Designing a minibinder against a Bacteroidaceae DUF4878 protein

The target was a DUF4878 domain-containing protein from Bacteroidaceae, and the sequence used may represent just one domain of it.

Target sequence: MKKLGMILTLVGGLWLMAACSSDNTPTGVVEKALKGLISGDVRAYTSKMIFDEDAEPEKEKEAQEDFAKMMEKELAKQEEKEKVTDFEIIKEELSKTGTYARVTYKDVLADGKEAEHSIYLIKDKEGAWRILLFGSDKMLDE

Starting minibinder, 63 residues: SPIEELREIIKRFKSLREYFGVEIIEAGEENEEAVIELLEELSEDSNFNVSMLARILLRVLQQ

Modelled complex:
């Protein structure tokens, strides 16, 4: 009987964590963007980016497309051994105000080498987490 | 020229203009080696987007 109540609590908690982590968390956004990038869908990555928080939506779409074209060209020139084949999220860090984040992850190259990276995010005016082109550890002090 | 093409890319994005600042935007061809050294350092940055951008810009300079 008490175990049944604990099971219901765990199921409810798992539901909330899945809902929180799937679409609009720093980790969830990075996971979706990196899955797209690995599968060759560069625009799945760049559609999660923000280049100018104050720009009109159409100007932001132009910036995303411009960056996507440059990324596609660079990724097409990668040697097979340099291709990222998998990743693992290591940690998520939020700023004091909860408006900035850093996600640290490890990628795995086709030759088995591993590399650790960070991606910085901002919560935009509509509450969506967006990948920043630039960021630094100082953002986490906000 | 390759350095002029690089400048045009930097000018298209507000965040690139802010990050690289005046010195890269005003760099002439005589400063290309210093720009390459900077981009080579940035290509090792732990920020994925910074390192990716640096690789893109190095490719522009090498064409």
């Amino acid at each position: 009987m008490k175990k049944l109540g604990m099971i219901l609590t765990l199921v409810g908690g798992l539901w909330l964590m899945a809902a929180c982590s799937s679409d609009n968390t720093p980790t969830g956004v990075v996971e979706k963007a990196l899955k797209g990038l690995i599968s060759g869908d560069v625009r799945a990555y760049t559609s999660k980016m923000i280049f100018d928080e104050d720009a009109e939506p159409e100007k932001e779409k132009e910036a995303q497309e411009d960056f996507a074209k440059m990324m596609e060209k660079e990724l097409a020139k990668q040697e097979e051994k340099e291709k990222v084949t998998d990743f693992e999220i290591i940690k998520e860090e939020l700023s004091k105000t909860g408006t900035y984040a850093r996600v640290t992850y490890k990628d795995v190259l086709a030759d088995g080498k591993e590399a650790e990276h960070s991606i910085y995010l901002i919560k935009d005016k509509e509450g969506a987490w967006r990948i920043l082109l630039f960021g630094s550890d100082k953002m986490l002090d906000e | 020229s390759p350095i002029e093409e690089l400048r045009e890319i930097i000018k298209r994005f507000k965040s690139l203009r802010e990050y690289f600042g005046v010195e890269i935007i005003e760099a002439g061809e005589e400063n290309e080696e210093a720009v390459i050294e900077l981009l080579e350092e940035l290509s090792e940055d732990s920020n994925f987007n910074v390192s990716m951008l640096a690789r893109i810009l190095l490719r522009v300079l090498q064409q």

The target's site combined a helical face bearing Phe67, Met70, Met71 and Glu74, a strand around Ser118, and loops carrying Phe51, Asp52, Leu133 and Phe134. The binder met it with residues from helices 1, 2 and 5 and adjoining loops.

Each step applied one or more binder mutations to the working design, meaning the best design up to that point, and was judged against it. All structures and binding effects described here were computed, and none was measured.

1. The pair p.Arg12Lys + p.Ser46Tyr left predicted binding about the same and was not kept. In binder helix 1, lysine only grazed target Asp66, as arginine had. In the binder loop, Tyr46 preserved the backbone hydrogen bond with target Ser118, packed against that residue and added a hydrogen bond to target Asp137. The extra contacts brought no evident benefit.

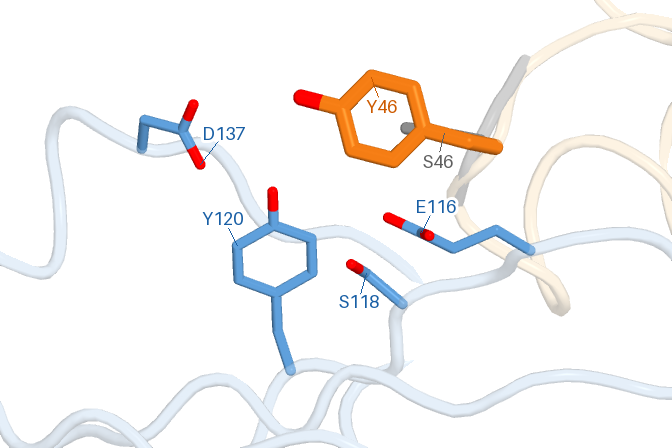
The p.Ser46Tyr mutation, with the old side chain in gray, the new one in orange, and target Glu116, Ser118, Tyr120 and Asp137 in blue. These views use one predicted model apiece and draw its polar contacts as dashes; the text goes by what most predictions agree on, which may be fewer bonds.

2. In helix 2, p.Lys14His was predicted to impair binding and was discarded. Both side chains rested against target Asp52, but only lysine formed a salt bridge with it. Histidine is shorter and mostly uncharged at neutral pH, so the missing charge pair was the likely cost.

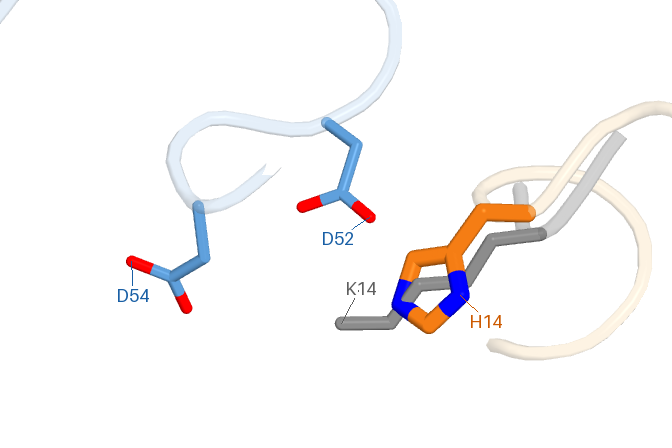
The p.Lys14His mutation beside target Asp52 and Asp54.

3. With p.Ser15Asp + p.Asn47Leu, the design was far less likely to bind, by the model, and both mutations were dropped. Binder Asp15, in helix 2, still touched target Phe134, which binder Phe20 now reached too. Leu47, in the binder loop, kept target Tyr120 and added Ser118. These contacts did not explain the decline, although a carboxylate beside a hydrophobic loop may have been unfavorable.

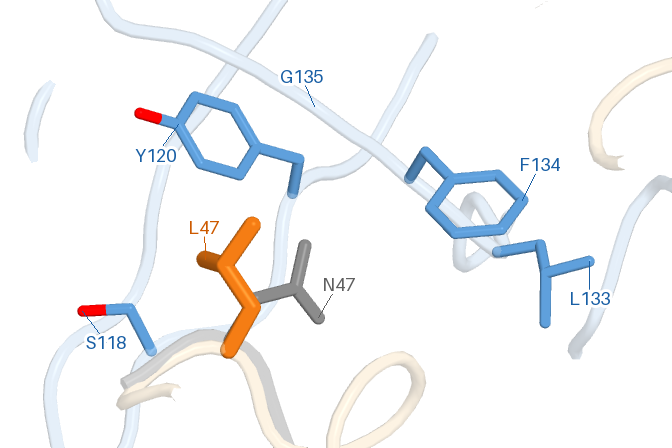
The p.Asn47Leu mutation with target Ser118, Tyr120 and Leu133 to Gly135.

4. The combination p.Ser15Trp + p.Asn47His underperformed badly in silico and was rejected. Where serine had touched target Phe134, tryptophan spread across target Phe51, Phe67, Met70 and Leu133. Binder His47 stayed on target Tyr120 and hydrogen-bonded to the Gly135 backbone. However, binder Ile9 lost target Met70, and binder Phe13 lost target Phe51 and Ala63. The bulky indole may have gained its contacts by displacing its neighbors, though it was not tested alone.

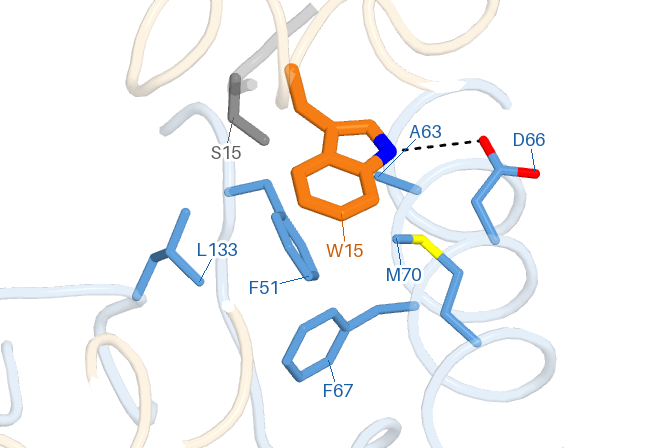
The p.Ser15Trp mutation, with the old binder overlaid on the new pose, near target Phe51, Phe67, Met70 and Leu133.

5. In helix 5, p.Leu53Val was predicted to improve binding and entered the working design. Leucine had lain against target Phe134, whereas valine met target Phe67 and Leu133. Binder Arg12 also gained contact with target Ala63, and binder Ser15 with target Leu133. A shorter hydrophobic side chain plausibly let the two surfaces settle together more closely.

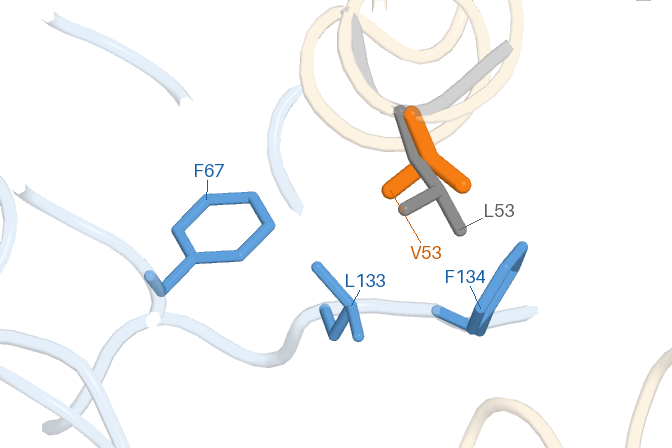
The p.Leu53Val mutation among target Phe67, Leu133 and Phe134.

6. The pair p.Tyr19Glu + p.Phe48Pro underperformed in silico and was set aside. Glu19, in binder helix 2, stayed against target Phe134. Pro48, in binder helix 5, kept target His117 and Ile119 but lost Leu37, Tyr45 and the backbone hydrogen bond with Ser118, consistent with proline's lack of an amide hydrogen. Binder Asn49 also lost its bond to the target Leu132 backbone. This step alone could not show which mutation was responsible.

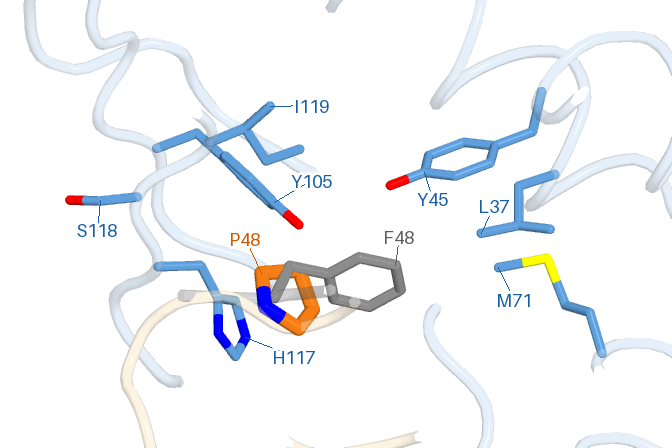
The p.Phe48Pro mutation with target Leu37, Tyr45 and His117 to Ile119.

7. On its own, p.Phe48Pro performed about as well as the working design in silico and was not adopted. The same ring contacts and backbone bond vanished, perhaps offset by new hydrogen bonds from the binder Ser46 backbone to target His117 and from binder Asn47 to the target Leu133 backbone. The comparison suggested that Glu19, alone or together with proline, had caused the decline in step 6.

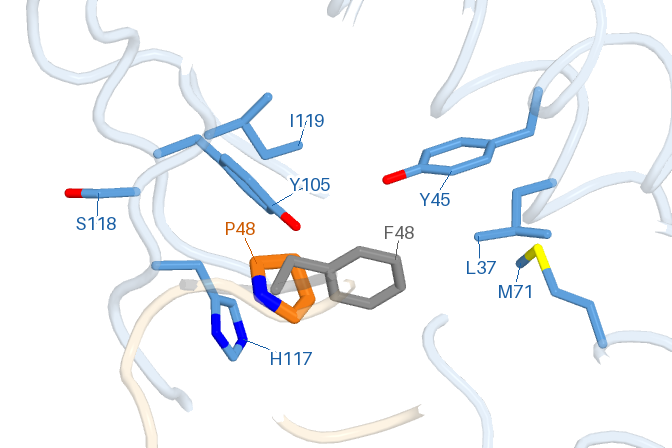
The p.Phe48Pro mutation near target Leu37, Tyr45, His117 and Ser118.

8. After p.Arg59Val, in helix 5, the design was less likely to bind, by the model, so arginine stayed. It had formed a salt bridge with target Glu74 and lain along target Lys77, while valine scarcely reached either. Removing a positive charge near that lysine apparently did not repay the lost bridge and packing.

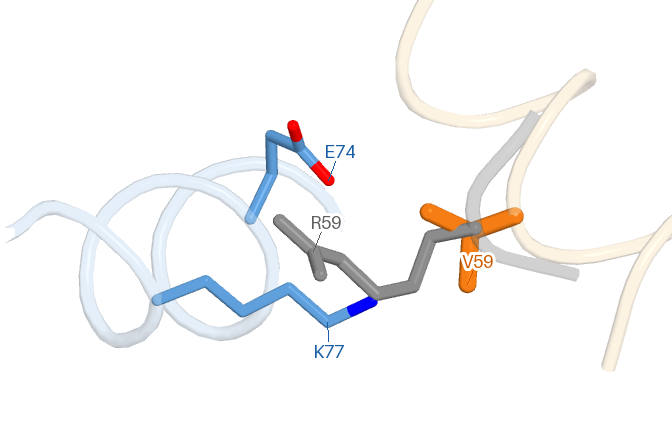
The p.Arg59Val mutation opposite target Glu74 and Lys77.

9. The variant p.Ser15Pro + p.Asn47Asp outperformed the working design in silico, and both mutations were carried forward. Binder Pro15 kept target Leu133 and added Phe51, while binder Asp47 kept target Tyr120 and hydrogen-bonded to the Gly135 backbone. Binder Phe20 also reached target Phe134. Proline offers a compact nonpolar ring and suits the start of a helix, and aspartate readily accepts bonds from backbone amides. Either or both could have helped.

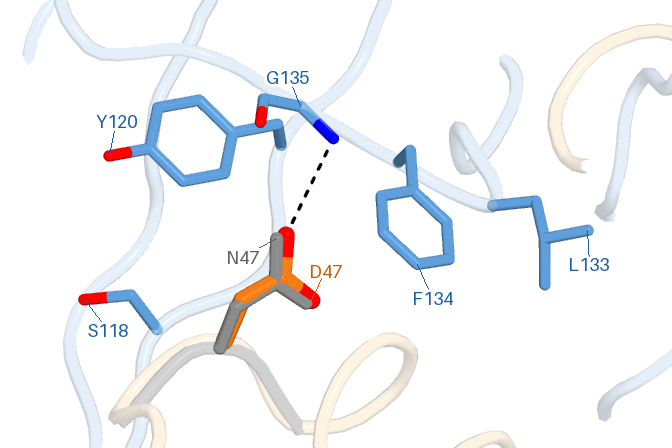
The p.Asn47Asp mutation with target Tyr120, Phe134 and Gly135.

10. Together, p.Pro15Glu + p.Arg59Leu were predicted to impair binding severely, and neither was kept. Binder Glu15 hydrogen-bonded to the backbone of target Leu133 and Phe134 but gave up Phe51. Binder Leu59 touched target Lys73, Glu74 and Lys77 without forming a salt bridge, and binder Asp47 lost its bond to target Gly135. The missing bridge and the new charge in a nonpolar patch may both have contributed.

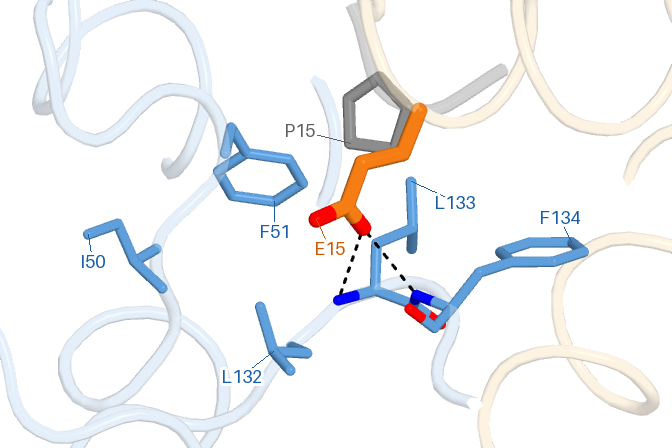
The p.Pro15Glu mutation beside target Phe51, Leu133 and Phe134.

11. Tried alone, p.Arg12Lys made no appreciable difference to predicted binding, and the working design stood. By now, binder Arg12 lay against target Ala63 and formed a salt bridge with target Asp66, whereas lysine merely brushed Asp66. That bridge therefore seemed to contribute little.

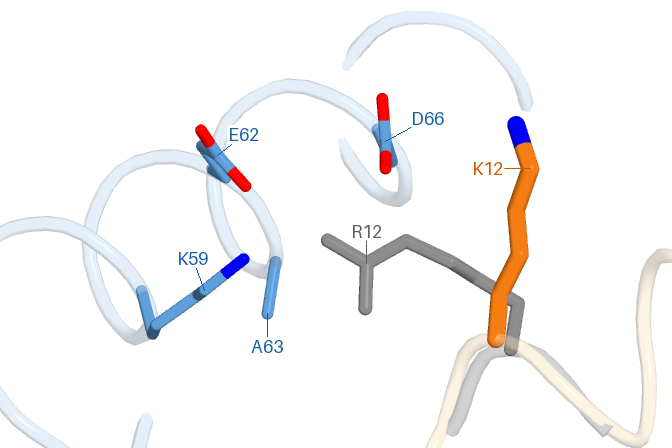
The p.Arg12Lys mutation facing target Lys59, Glu62, Ala63 and Asp66.

12. With p.Phe48Trp, the design was about as likely to bind as before, by the model, and phenylalanine was retained. Tryptophan preserved the contacts with target Leu37, Tyr45 and Met71 and the backbone bond with Ser118, and it added His117. This part of the target appeared to accommodate a larger ring without rewarding it.

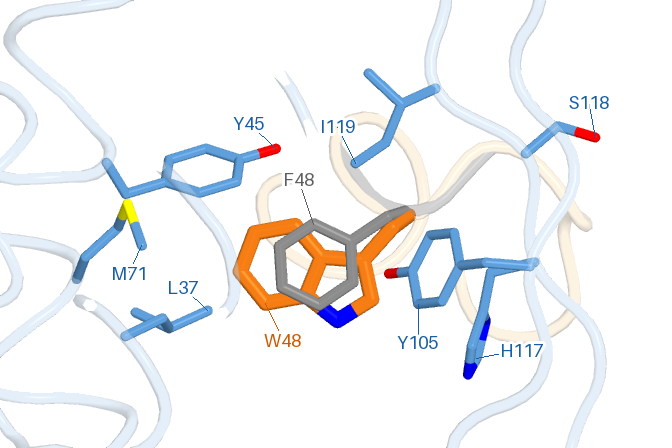
The p.Phe48Trp mutation among target Leu37, Tyr45, Met71 and His117.

13. The combination p.Leu16Arg + p.Asn49His underperformed by a wide margin in silico and was discarded. Leu16, in binder helix 2, had nestled against target Leu133 and Phe134, but arginine found no consistent partner. His49, in binder helix 5, kept asparagine's hydrogen bonds to target Tyr45 and the Leu132 backbone and added one to the Leu133 backbone. The binder also docked differently. Losing a hydrophobic anchor was a plausible cause, though the larger histidine could have shared the blame.

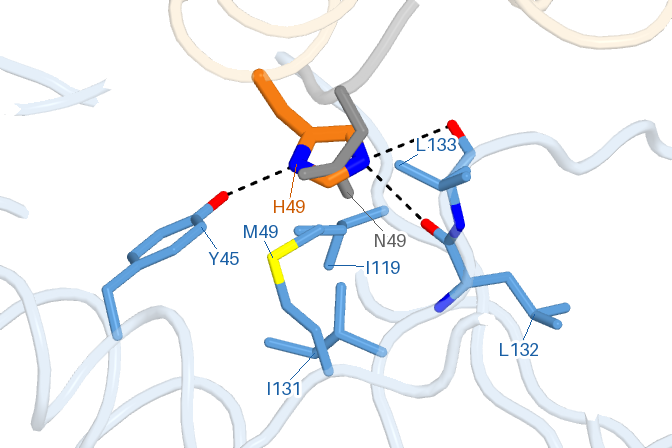
The p.Asn49His mutation with target Tyr45, Ile119, Leu132 and Leu133.

14. The mutation p.Arg59Ile was predicted to impair binding and was not kept. Isoleucine maintained contact with target Lys77 but could not pair with Glu74, and binder Met52 shifted from target Glu74 and Leu75 toward Phe67. As with valine, a nonpolar side chain seemed a poor substitute for the long, charged arginine.

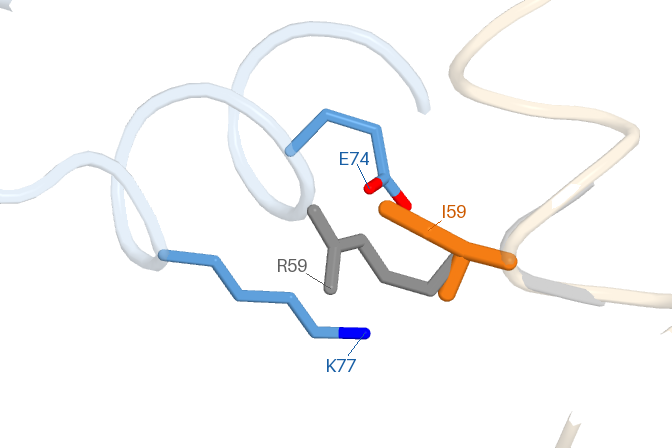
The p.Arg59Ile mutation beside target Glu74 and Lys77.

15. Applied to the current working design, p.Tyr19Glu + p.Phe48Pro left predicted binding roughly unchanged and was not adopted. Binder Glu19 still touched target Phe134. Binder Pro48 met only target Ile119, giving up Leu37, Tyr45, Met71 and the Ser118 bond, while the binder Ser46 backbone again bonded to target His117. This pair had underperformed in step 6, so its effect apparently depended on the surrounding sequence, for reasons the contacts left unclear.

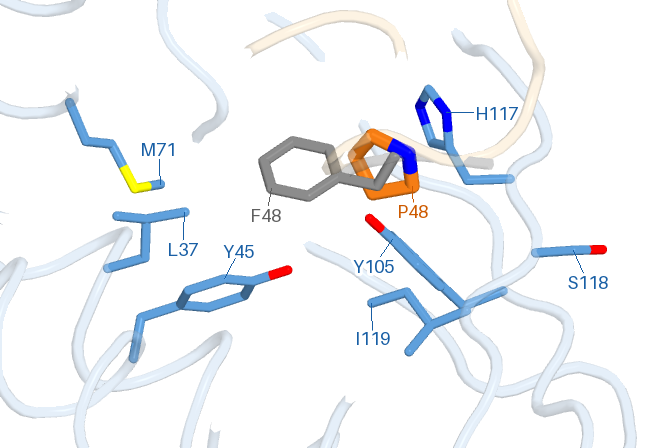
The p.Phe48Pro mutation with target Leu37, Tyr45, Met71, Ser118 and Ile119.

16. The pair p.Lys11Glu + p.Val50Ala was about neutral in silico, and neither mutation was carried forward. Binder position 11, in helix 1, had no lasting target contact with either charge. In helix 5, alanine still reached target Phe134, as valine had, which may explain why the smaller side chain was tolerated.

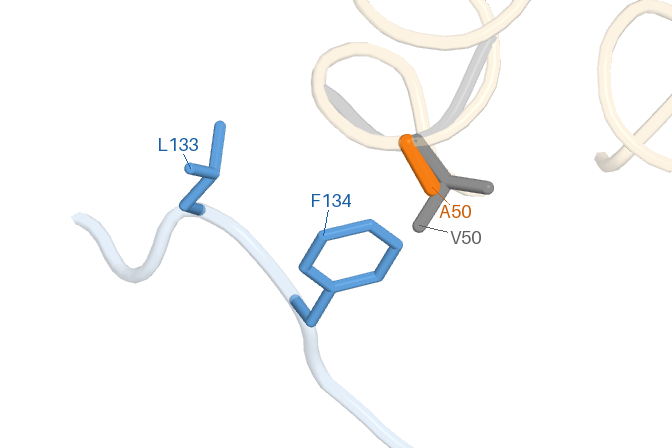
The p.Val50Ala mutation next to target Leu133 and Phe134.

17. In helix 1, p.Ile9Phe made the design less likely to bind, by the model, and was rejected. Both side chains touched target Met70, but with phenylalanine present, binder Phe13 lost that methionine and binder Arg12 lost target Ala63 and Asp66. Since the Arg12 contacts had seemed dispensable in step 11, crowding around Phe13 was the likelier explanation.

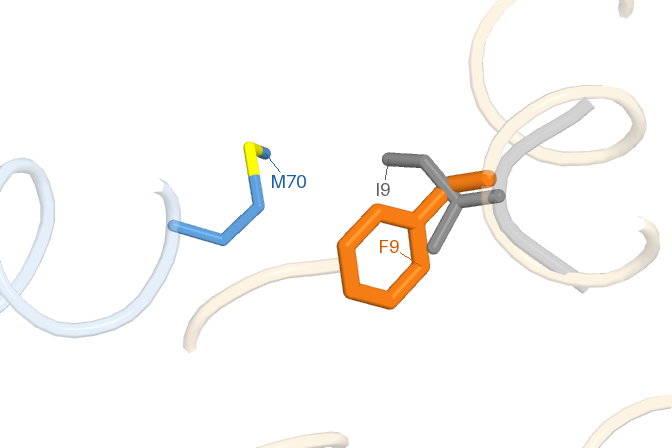
The p.Ile9Phe mutation beside target Met70.

18. With p.Phe48Tyr + p.Arg55Met, predicted binding stayed about level, and the working design was retained. Binder Tyr48 reproduced phenylalanine's contacts. Met55, in binder helix 5, only skimmed target Glu74, where arginine had packed and formed a salt bridge. Unless the two mutations offset each other, this bridge mattered less than the one from binder Arg59.

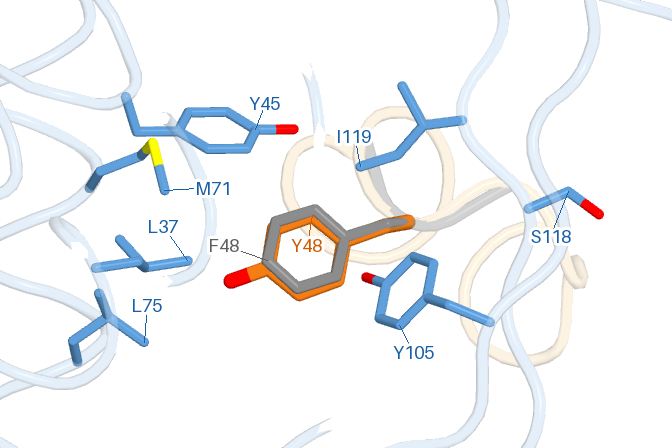
The p.Phe48Tyr mutation among target Leu37, Tyr45, Met71 and Ser118.

The best design overall emerged at step 9 and carried p.Ser15Pro + p.Asn47Asp + p.Leu53Val. It was far more likely to bind than the starting design, by the model, and its interface was predicted with confidence.

Final sequence: SPIEELREIIKRFKPLREYFGVEIIEAGEENEEAVIELLEELSEDSDFNVSMVARILLRVLQQ

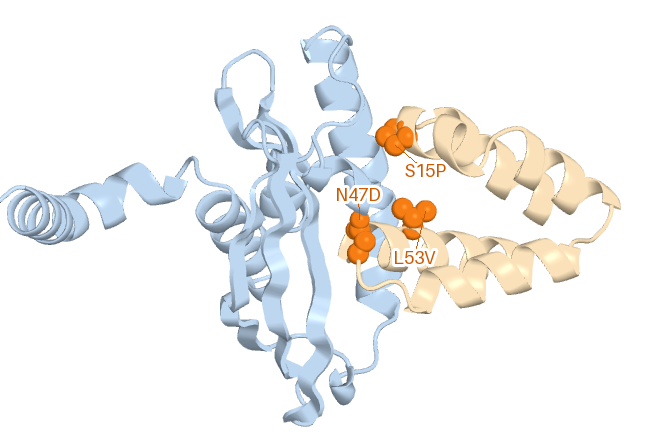
The whole final complex, with the target in pale blue, the binder in pale orange and the side chains that differ from the start as orange spheres.

The predictions favored a closely fitted hydrophobic center. Binder Pro15, Leu16, Tyr19, Phe20, Val50 and Val53 gathered around target Leu133 and Phe134, while binder Ile9, Phe13, Met52 and Ile56 covered the target's helical face. Fit seemed to count for more than bulk, since valine outperformed leucine at binder position 53 and isoleucine outperformed phenylalanine at position 9. Proline at 15 and aspartate at 47 were favored as a pair.

Around that center, the favored design hydrogen-bonded to the target backbone through binder residues 46 to 49. The predictions also preferred long, positive side chains at binder positions 14 and 59, with lysine facing target Asp52 and arginine facing target Glu74. Binder positions 11, 12, 46, 48, 50 and 55 appeared more forgiving, and 48 accepted other aromatic rings and even proline.

The predictions argued against histidine at binder position 14, an aromatic ring at 9 and aliphatic replacements at 59. Acidic or very bulky residues at 15, leucine or histidine at 47, arginine at 16 and histidine at 49 also looked best avoided, although the evidence against each came only from paired mutations.